Reshaping a nanobody against a DUF2963 protein

A phenylalanine ends the target's chain, next to a run of strands bearing aromatic, aliphatic and small polar side chains. The target is a DUF2963 domain-containing protein from Candidatus Phytoplasma solani, and the binder is a nanobody of 121 residues. All structures and outcomes here are predictions from a structural model, plausible but untested by experiment.

Target sequence: MQKAKEYQTTYYQPDGTTVDYITEFDPSTRKIVKATIFQQDGTTVDSISDFDPSTGEPVKTTTYQDDGTTVDFISDFDPSTGELVKTTFYQSDGTIFDIINF

Starting nanobody: QVQLQESGGGVVGPGGSLRLACAFSGRTDDILIIAWFRQTPGEERDFVAAILLSSDLTSYGDFVEGRFTITRDNAKNTVNLQMNFLKPEDTADYYCAAMMERLFGPSEFYWGQGTQVTVSS

Residues are numbered sequentially along each chain, not by an antibody scheme. At the start, the binder's CDR3 loop lies across the target's strands, CDR1 and CDR2 meet the terminal target F102, and framework residues contact the stretch around target D98. Every swap is made in the binder, on the best design so far.

Would the P106->K mutant be preferred over the starting design? No, the starting design is predicted to bind better. The CDR3 proline rests against target T61, F73, S75 and F77 and makes a backbone hydrogen bond to T63. Lysine gives these up for contact with target D46, and binder R102 loses its salt bridge to target D20. A long, positive side chain may suit this largely uncharged patch poorly.

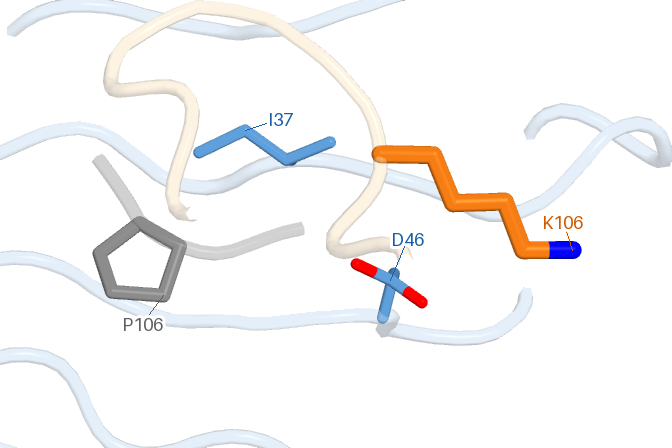
P106->K near target I37 and D46, with the old binder laid onto the new pose, the old side chain gray, the new one orange and target residues blue. Only one of the repeated predictions is pictured each time, with dashes for its possible hydrogen bonds; some don't hold up in repeat predictions, and the text doesn't count them.

Would you expect S59->G to destabilise the complex? Yes, it is predicted to be less stable. In CDR2, serine hydrogen-bonds to the backbone of target N101 and lies against F102. Glycine has no side chain and only grazes them, so the missing hydroxyl is a likely cause.

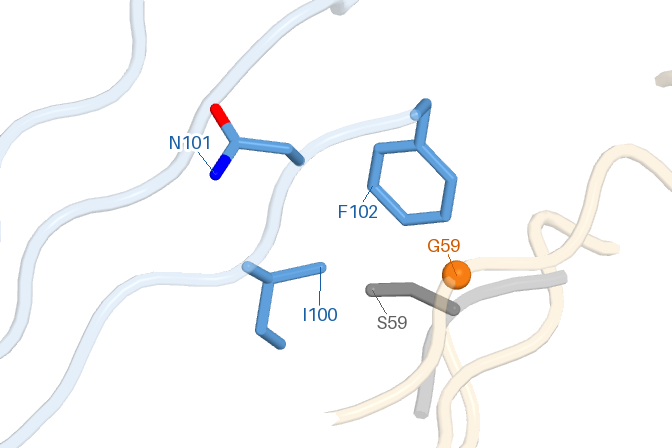
S59->G beside target I100, N101 and F102.

Is L57->Y + S107->Q a favourable change for binding? No, it is predicted to be unfavourable. At CDR2 position 57, tyrosine skims target F102 much as leucine does. In CDR3, glutamine reaches further than serine, meeting target S47, T61 and T63 and making a backbone hydrogen bond to target D46. However, the salt bridge to target D20 goes, and binder L103 shifts from target Y21 to F51. Neither swap can be blamed alone.

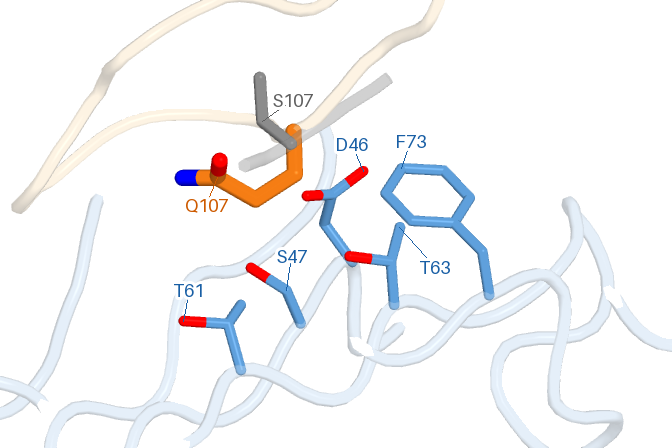
S107->Q among target D46, S47, T61, T63 and F73.

Would F109->W engage the target better than the best design so far? Yes, it is predicted to bind better, and the swap is kept. This CDR3 phenylalanine touches target F73 and F89; tryptophan holds both and also reaches I100. The larger ring probably covers this hydrophobic patch more fully, outweighing lost contacts with target D98 and T87 elsewhere.

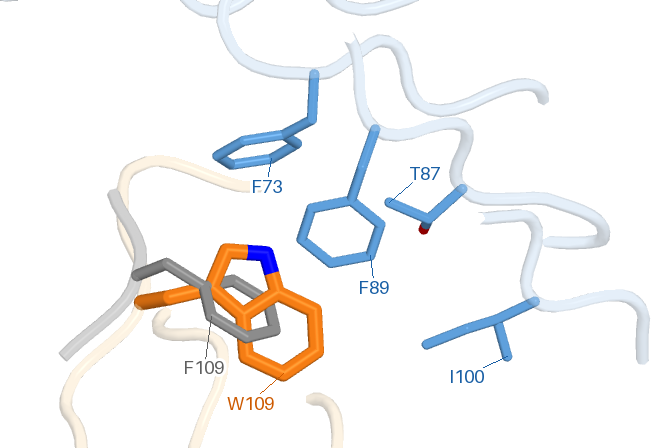
F109->W with target F73, T87, F89 and I100.

Should L52->V + F104->A be expected to destabilise the complex? Yes, predicted binding is far worse, and the mutant cannot be placed reliably on the target. Before the swaps, L52 in CDR2 contacts target L84 and F102, while F104 in CDR3 nestles among target Y21, T23, I32, A35, I37 and F51. Shrinking both presumably removes too much hydrophobic surface, though their shares are unknown.

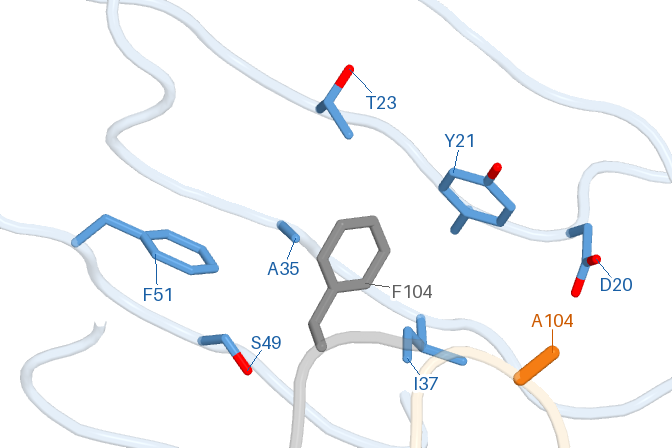
F104->A laid onto the earlier design's pose, near target Y21, T23, A35, I37 and F51.

Could you say whether S59->V favours binding? It is predicted to be strongly unfavourable. Valine touches target I100 and F102 but cannot make serine's hydrogen bond to N101. Binder A50 and L52 also lose contacts, which suggests that the branched side chain disturbs how CDR2 sits.

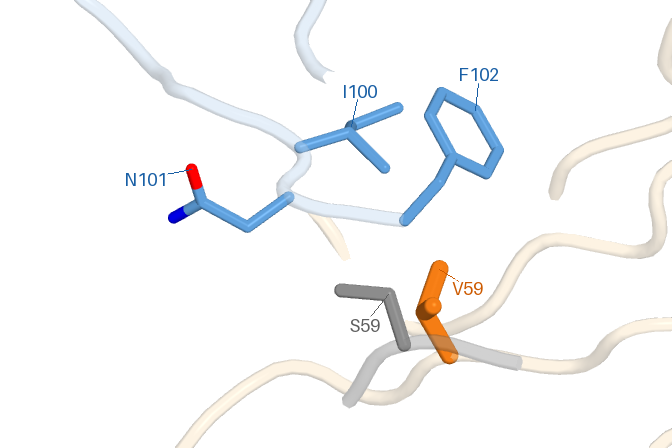
S59->V beside target I100, N101 and F102.

Would P106->Q be preferred over the best design so far? No, neither is predicted to bind better, so proline stays. Glutamine keeps target T61, trades S75 and F77 for I37 and S47, and hydrogen-bonds to target D46. Binder F104 also gains a backbone hydrogen bond to target S49. The new contacts seem to balance the old.

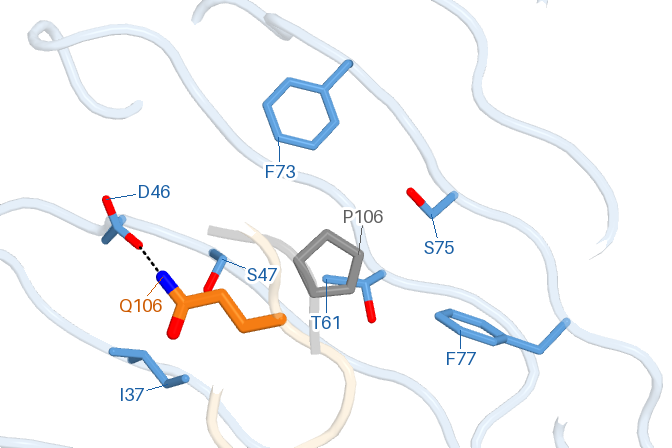
P106->Q with target I37, D46, S47, T61, S75 and F77.

Would you expect S107->T to destabilise the complex? No, the model predicts a more stable complex, and the swap joins W109. Serine at this CDR3 position only brushes target T63 and F73. Threonine also approaches target I37, D46 and S47, but just as lightly. Its extra methyl may fill a little space, though the contacts do not really explain the gain.

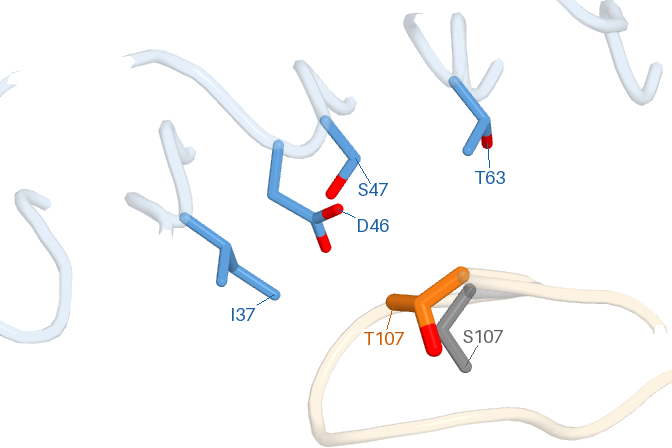
S107->T near target I37, D46, S47 and T63.

Is F104->L a favourable change? No, it is predicted to weaken binding. Leucine keeps target Y21 and A35 and adds a backbone hydrogen bond to S49, but loses T23, I32, I37 and F51. Binder P106 also slips away from target F73 and S75. In this version of the loop, leucine apparently fills the ring's space too poorly.

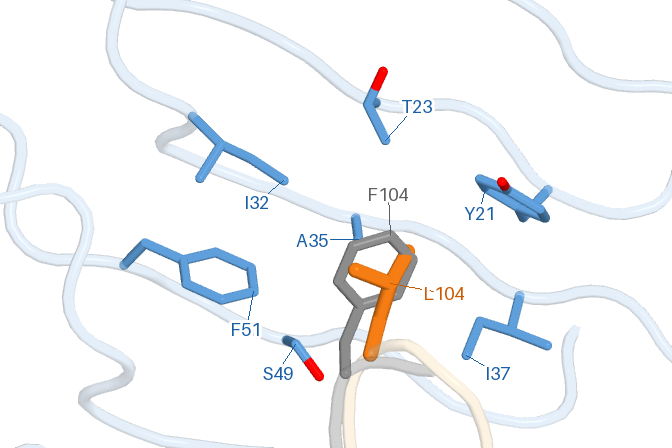
F104->L among target Y21, T23, I32, A35, I37, S49 and F51.

Would the P106->S mutant engage the target better? No, predicted binding is about the same, and the swap is not kept. Serine gives up proline's close contacts and merely skirts target I37, S47, S49 and T61. Other binder residues may compensate: M99 reaches target L84, the F104 backbone bonds to target S49, and R102 moves its salt bridge from target D20 to target D46.

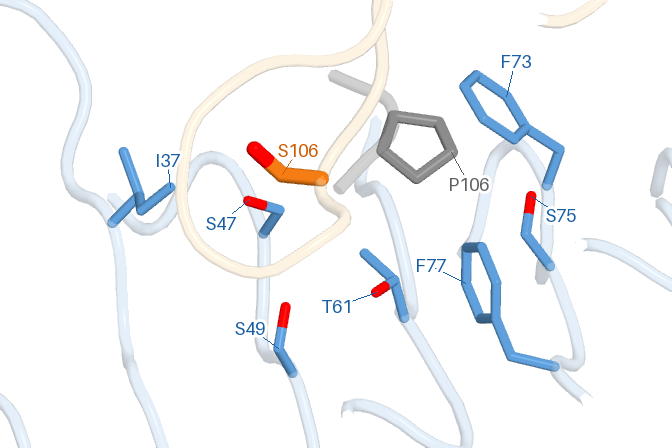
P106->S with target I37, S47, S49, T61, F73 and F77.

Is R102->N + P106->Y likely to destabilise the complex? Yes, and the predicted loss is large. In CDR3, neutral asparagine cannot keep arginine's salt bridge to target D20, and tyrosine replaces proline's contacts with glancing ones at target T61 and T63. The ring may be too bulky here, but the two effects cannot be separated.

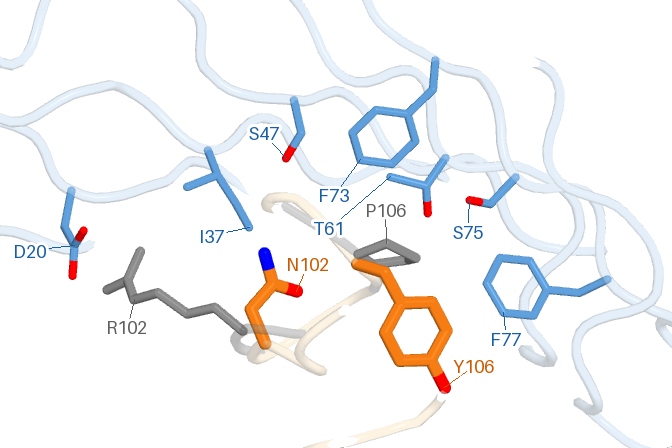
R102->N + P106->Y with target D20, I37, T61, F73 and F77.

Does S59->M favour binding? No, it is predicted to be very unfavourable, and the model finds no trustworthy bound arrangement. Methionine lacks the hydroxyl that bonds to the backbone of target N101, and it is much longer. Since glycine costs less than valine or methionine, losing the bond probably hurts, and added bulk hurts further.

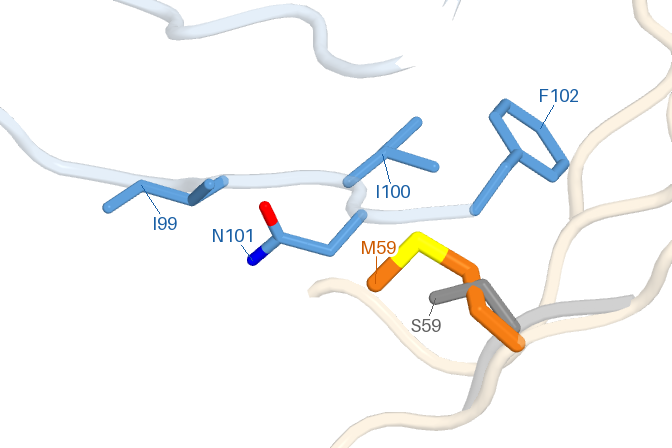
S59->M laid onto the earlier design's pose, beside target I99, I100, N101 and F102.

Would I33->V + P106->V be preferred over the best design so far? Yes, it is predicted to bind better, and both swaps are carried forward. In CDR1, V33 keeps target F102 but releases L84, which binder M99 now reaches. V106 leaves proline's patch for target I37 and S47, and binder F104 gains the backbone hydrogen bond to target S49, while the salt bridge to target D20 disappears. CDR3 may settle more comfortably this way, but the credit belongs to the pair.

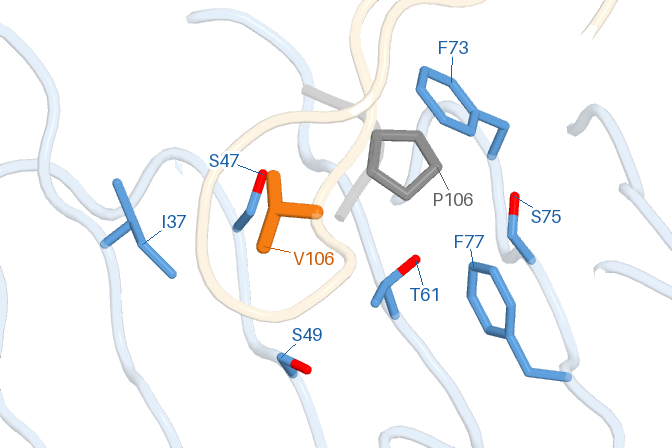
P106->V with target I37, S47, S49, T61, F73 and F77.

Would you expect F104->I to destabilise the complex? Yes, it is predicted to be less stable. Of phenylalanine's partners, isoleucine retains only target F51, adding P58 and losing the bond to S49. Binder V106 also loses target S47. Branching close to the backbone may keep isoleucine from reaching target Y21 and A35.

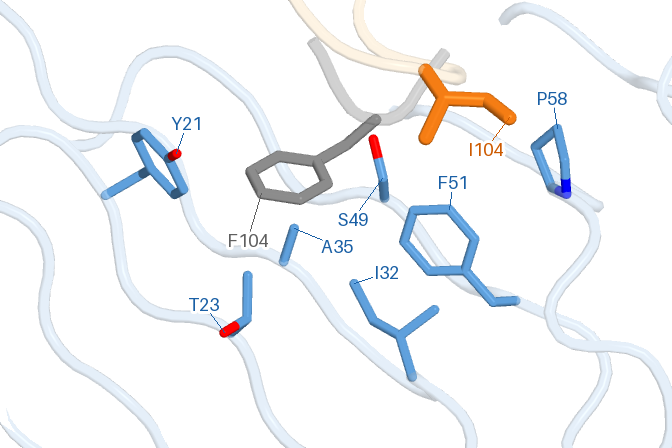
F104->I with target Y21, A35, S49, F51 and P58.

Is F104->L favourable now that V33 and V106 are present? It is predicted to be neutral, and phenylalanine stays. Leucine loses target T23, I32 and I37 but holds Y21, A35, F51 and the bond to S49, while binder G105 gains a backbone hydrogen bond to target T61. Keeping F51 and adding that bond may explain why a previously harmful swap is tolerated here.

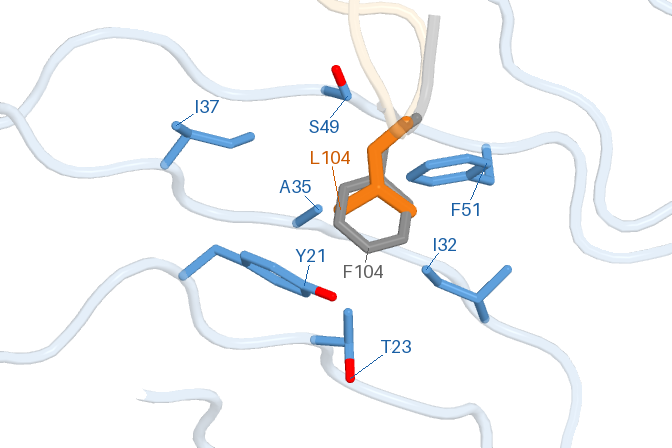
F104->L near target Y21, A35, I37, S49 and F51.

Would A50->W be preferred for engaging the target? No, the best design so far is predicted to bind far better. This CDR2 alanine fits against target I100 and F102. Tryptophan keeps F102 and bonds to the backbone of N101, but loses I100. In the binder's framework, F37 loses target F89 and F47 loses its backbone hydrogen bond to target D98, suggesting that the large ring wedges the surfaces apart.

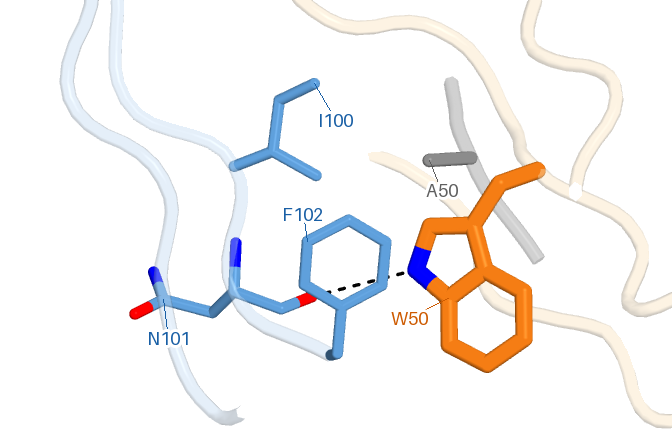
A50->W beside target I100, N101 and F102.

Should F104->W + G105->F be expected to destabilise the complex? Yes, modelled binding is worse. Tryptophan leaves the hydrophobic cluster for target P58. At CDR3 position 105, where glycine makes little contact, the new phenylalanine takes over target A35, I37, S49 and F51 and makes a backbone bond to T61. Neither ring recovers target Y21, T23 or I32, so the replacement appears incomplete.

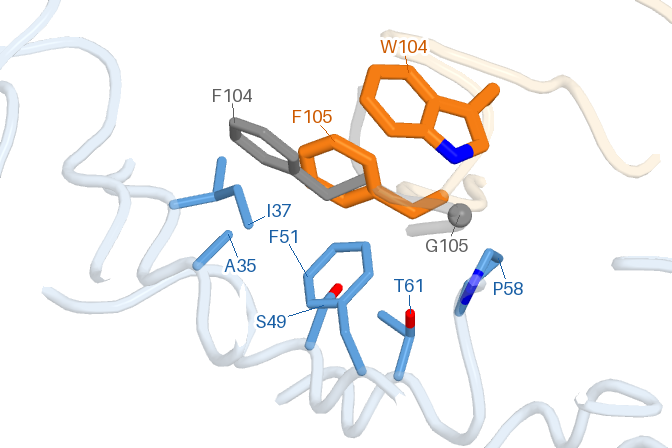
F104->W + G105->F, with the old binder laid onto the new pose, near target A35, I37, S49, F51, P58 and T61.

Could you say whether L57->W favours binding? It is predicted to be unfavourable. Leucine now lies against target F102; tryptophan keeps that contact and adds a hydrogen bond to its backbone. Yet binder A50 loses target I100 and F102, and binder S59 also loses F102. The new bond seems not to repay the displacement of these neighbours.

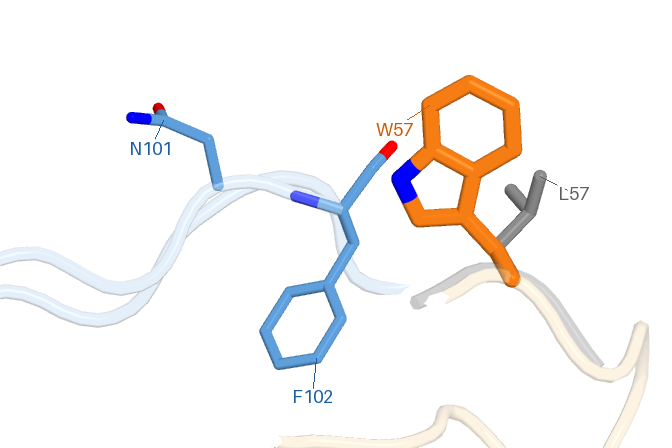
L57->W beside target N101 and F102.

The best design overall carries I33->V + P106->V + S107->T + F109->W and is predicted to bind far better than the start, with a confidently modelled interface.

Final nanobody: QVQLQESGGGVVGPGGSLRLACAFSGRTDDILVIAWFRQTPGEERDFVAAILLSSDLTSYGDFVEGRFTITRDNAKNTVNLQMNFLKPEDTADYYCAAMMERLFGVTEWYWGQGTQVTVSS

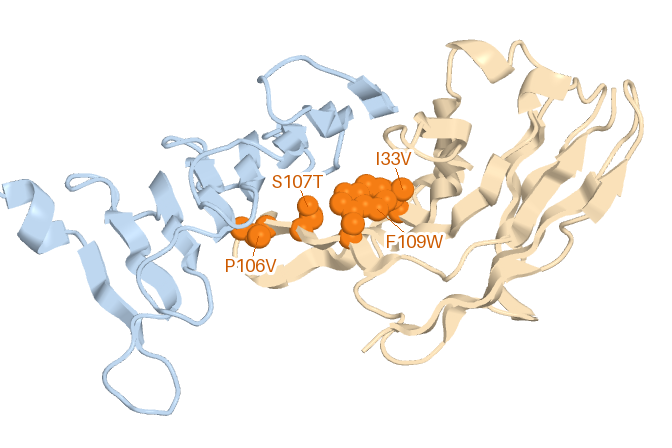
The whole final complex, with the target pale blue, the binder pale orange and side chains that differ from the start as orange spheres.

The predictions favour a binder that covers the target's hydrophobic strands with well-fitted CDR3 side chains. Binder position 104 suits phenylalanine, set among target Y21, A35, I37 and F51, with leucine matching it only in some surroundings. Position 109 suits tryptophan, spanning target F73, F89 and I100. Between them, threonine is favoured at 107, and 106 accepts several uncharged residues, with valine doing best when paired with V33. The salt bridge to target D20 appears dispensable.

Around the target's terminal F102, the predictions favour a close fit: a small alanine at binder position 50, and serine at 59 to bond with the backbone of target N101. They argue against tryptophan at binder positions 50 and 57, lysine at 106, isoleucine at 104 and larger hydrophobic residues at 59. Here a new hydrogen bond is not expected to help if the side chain making it pushes its neighbours off the target.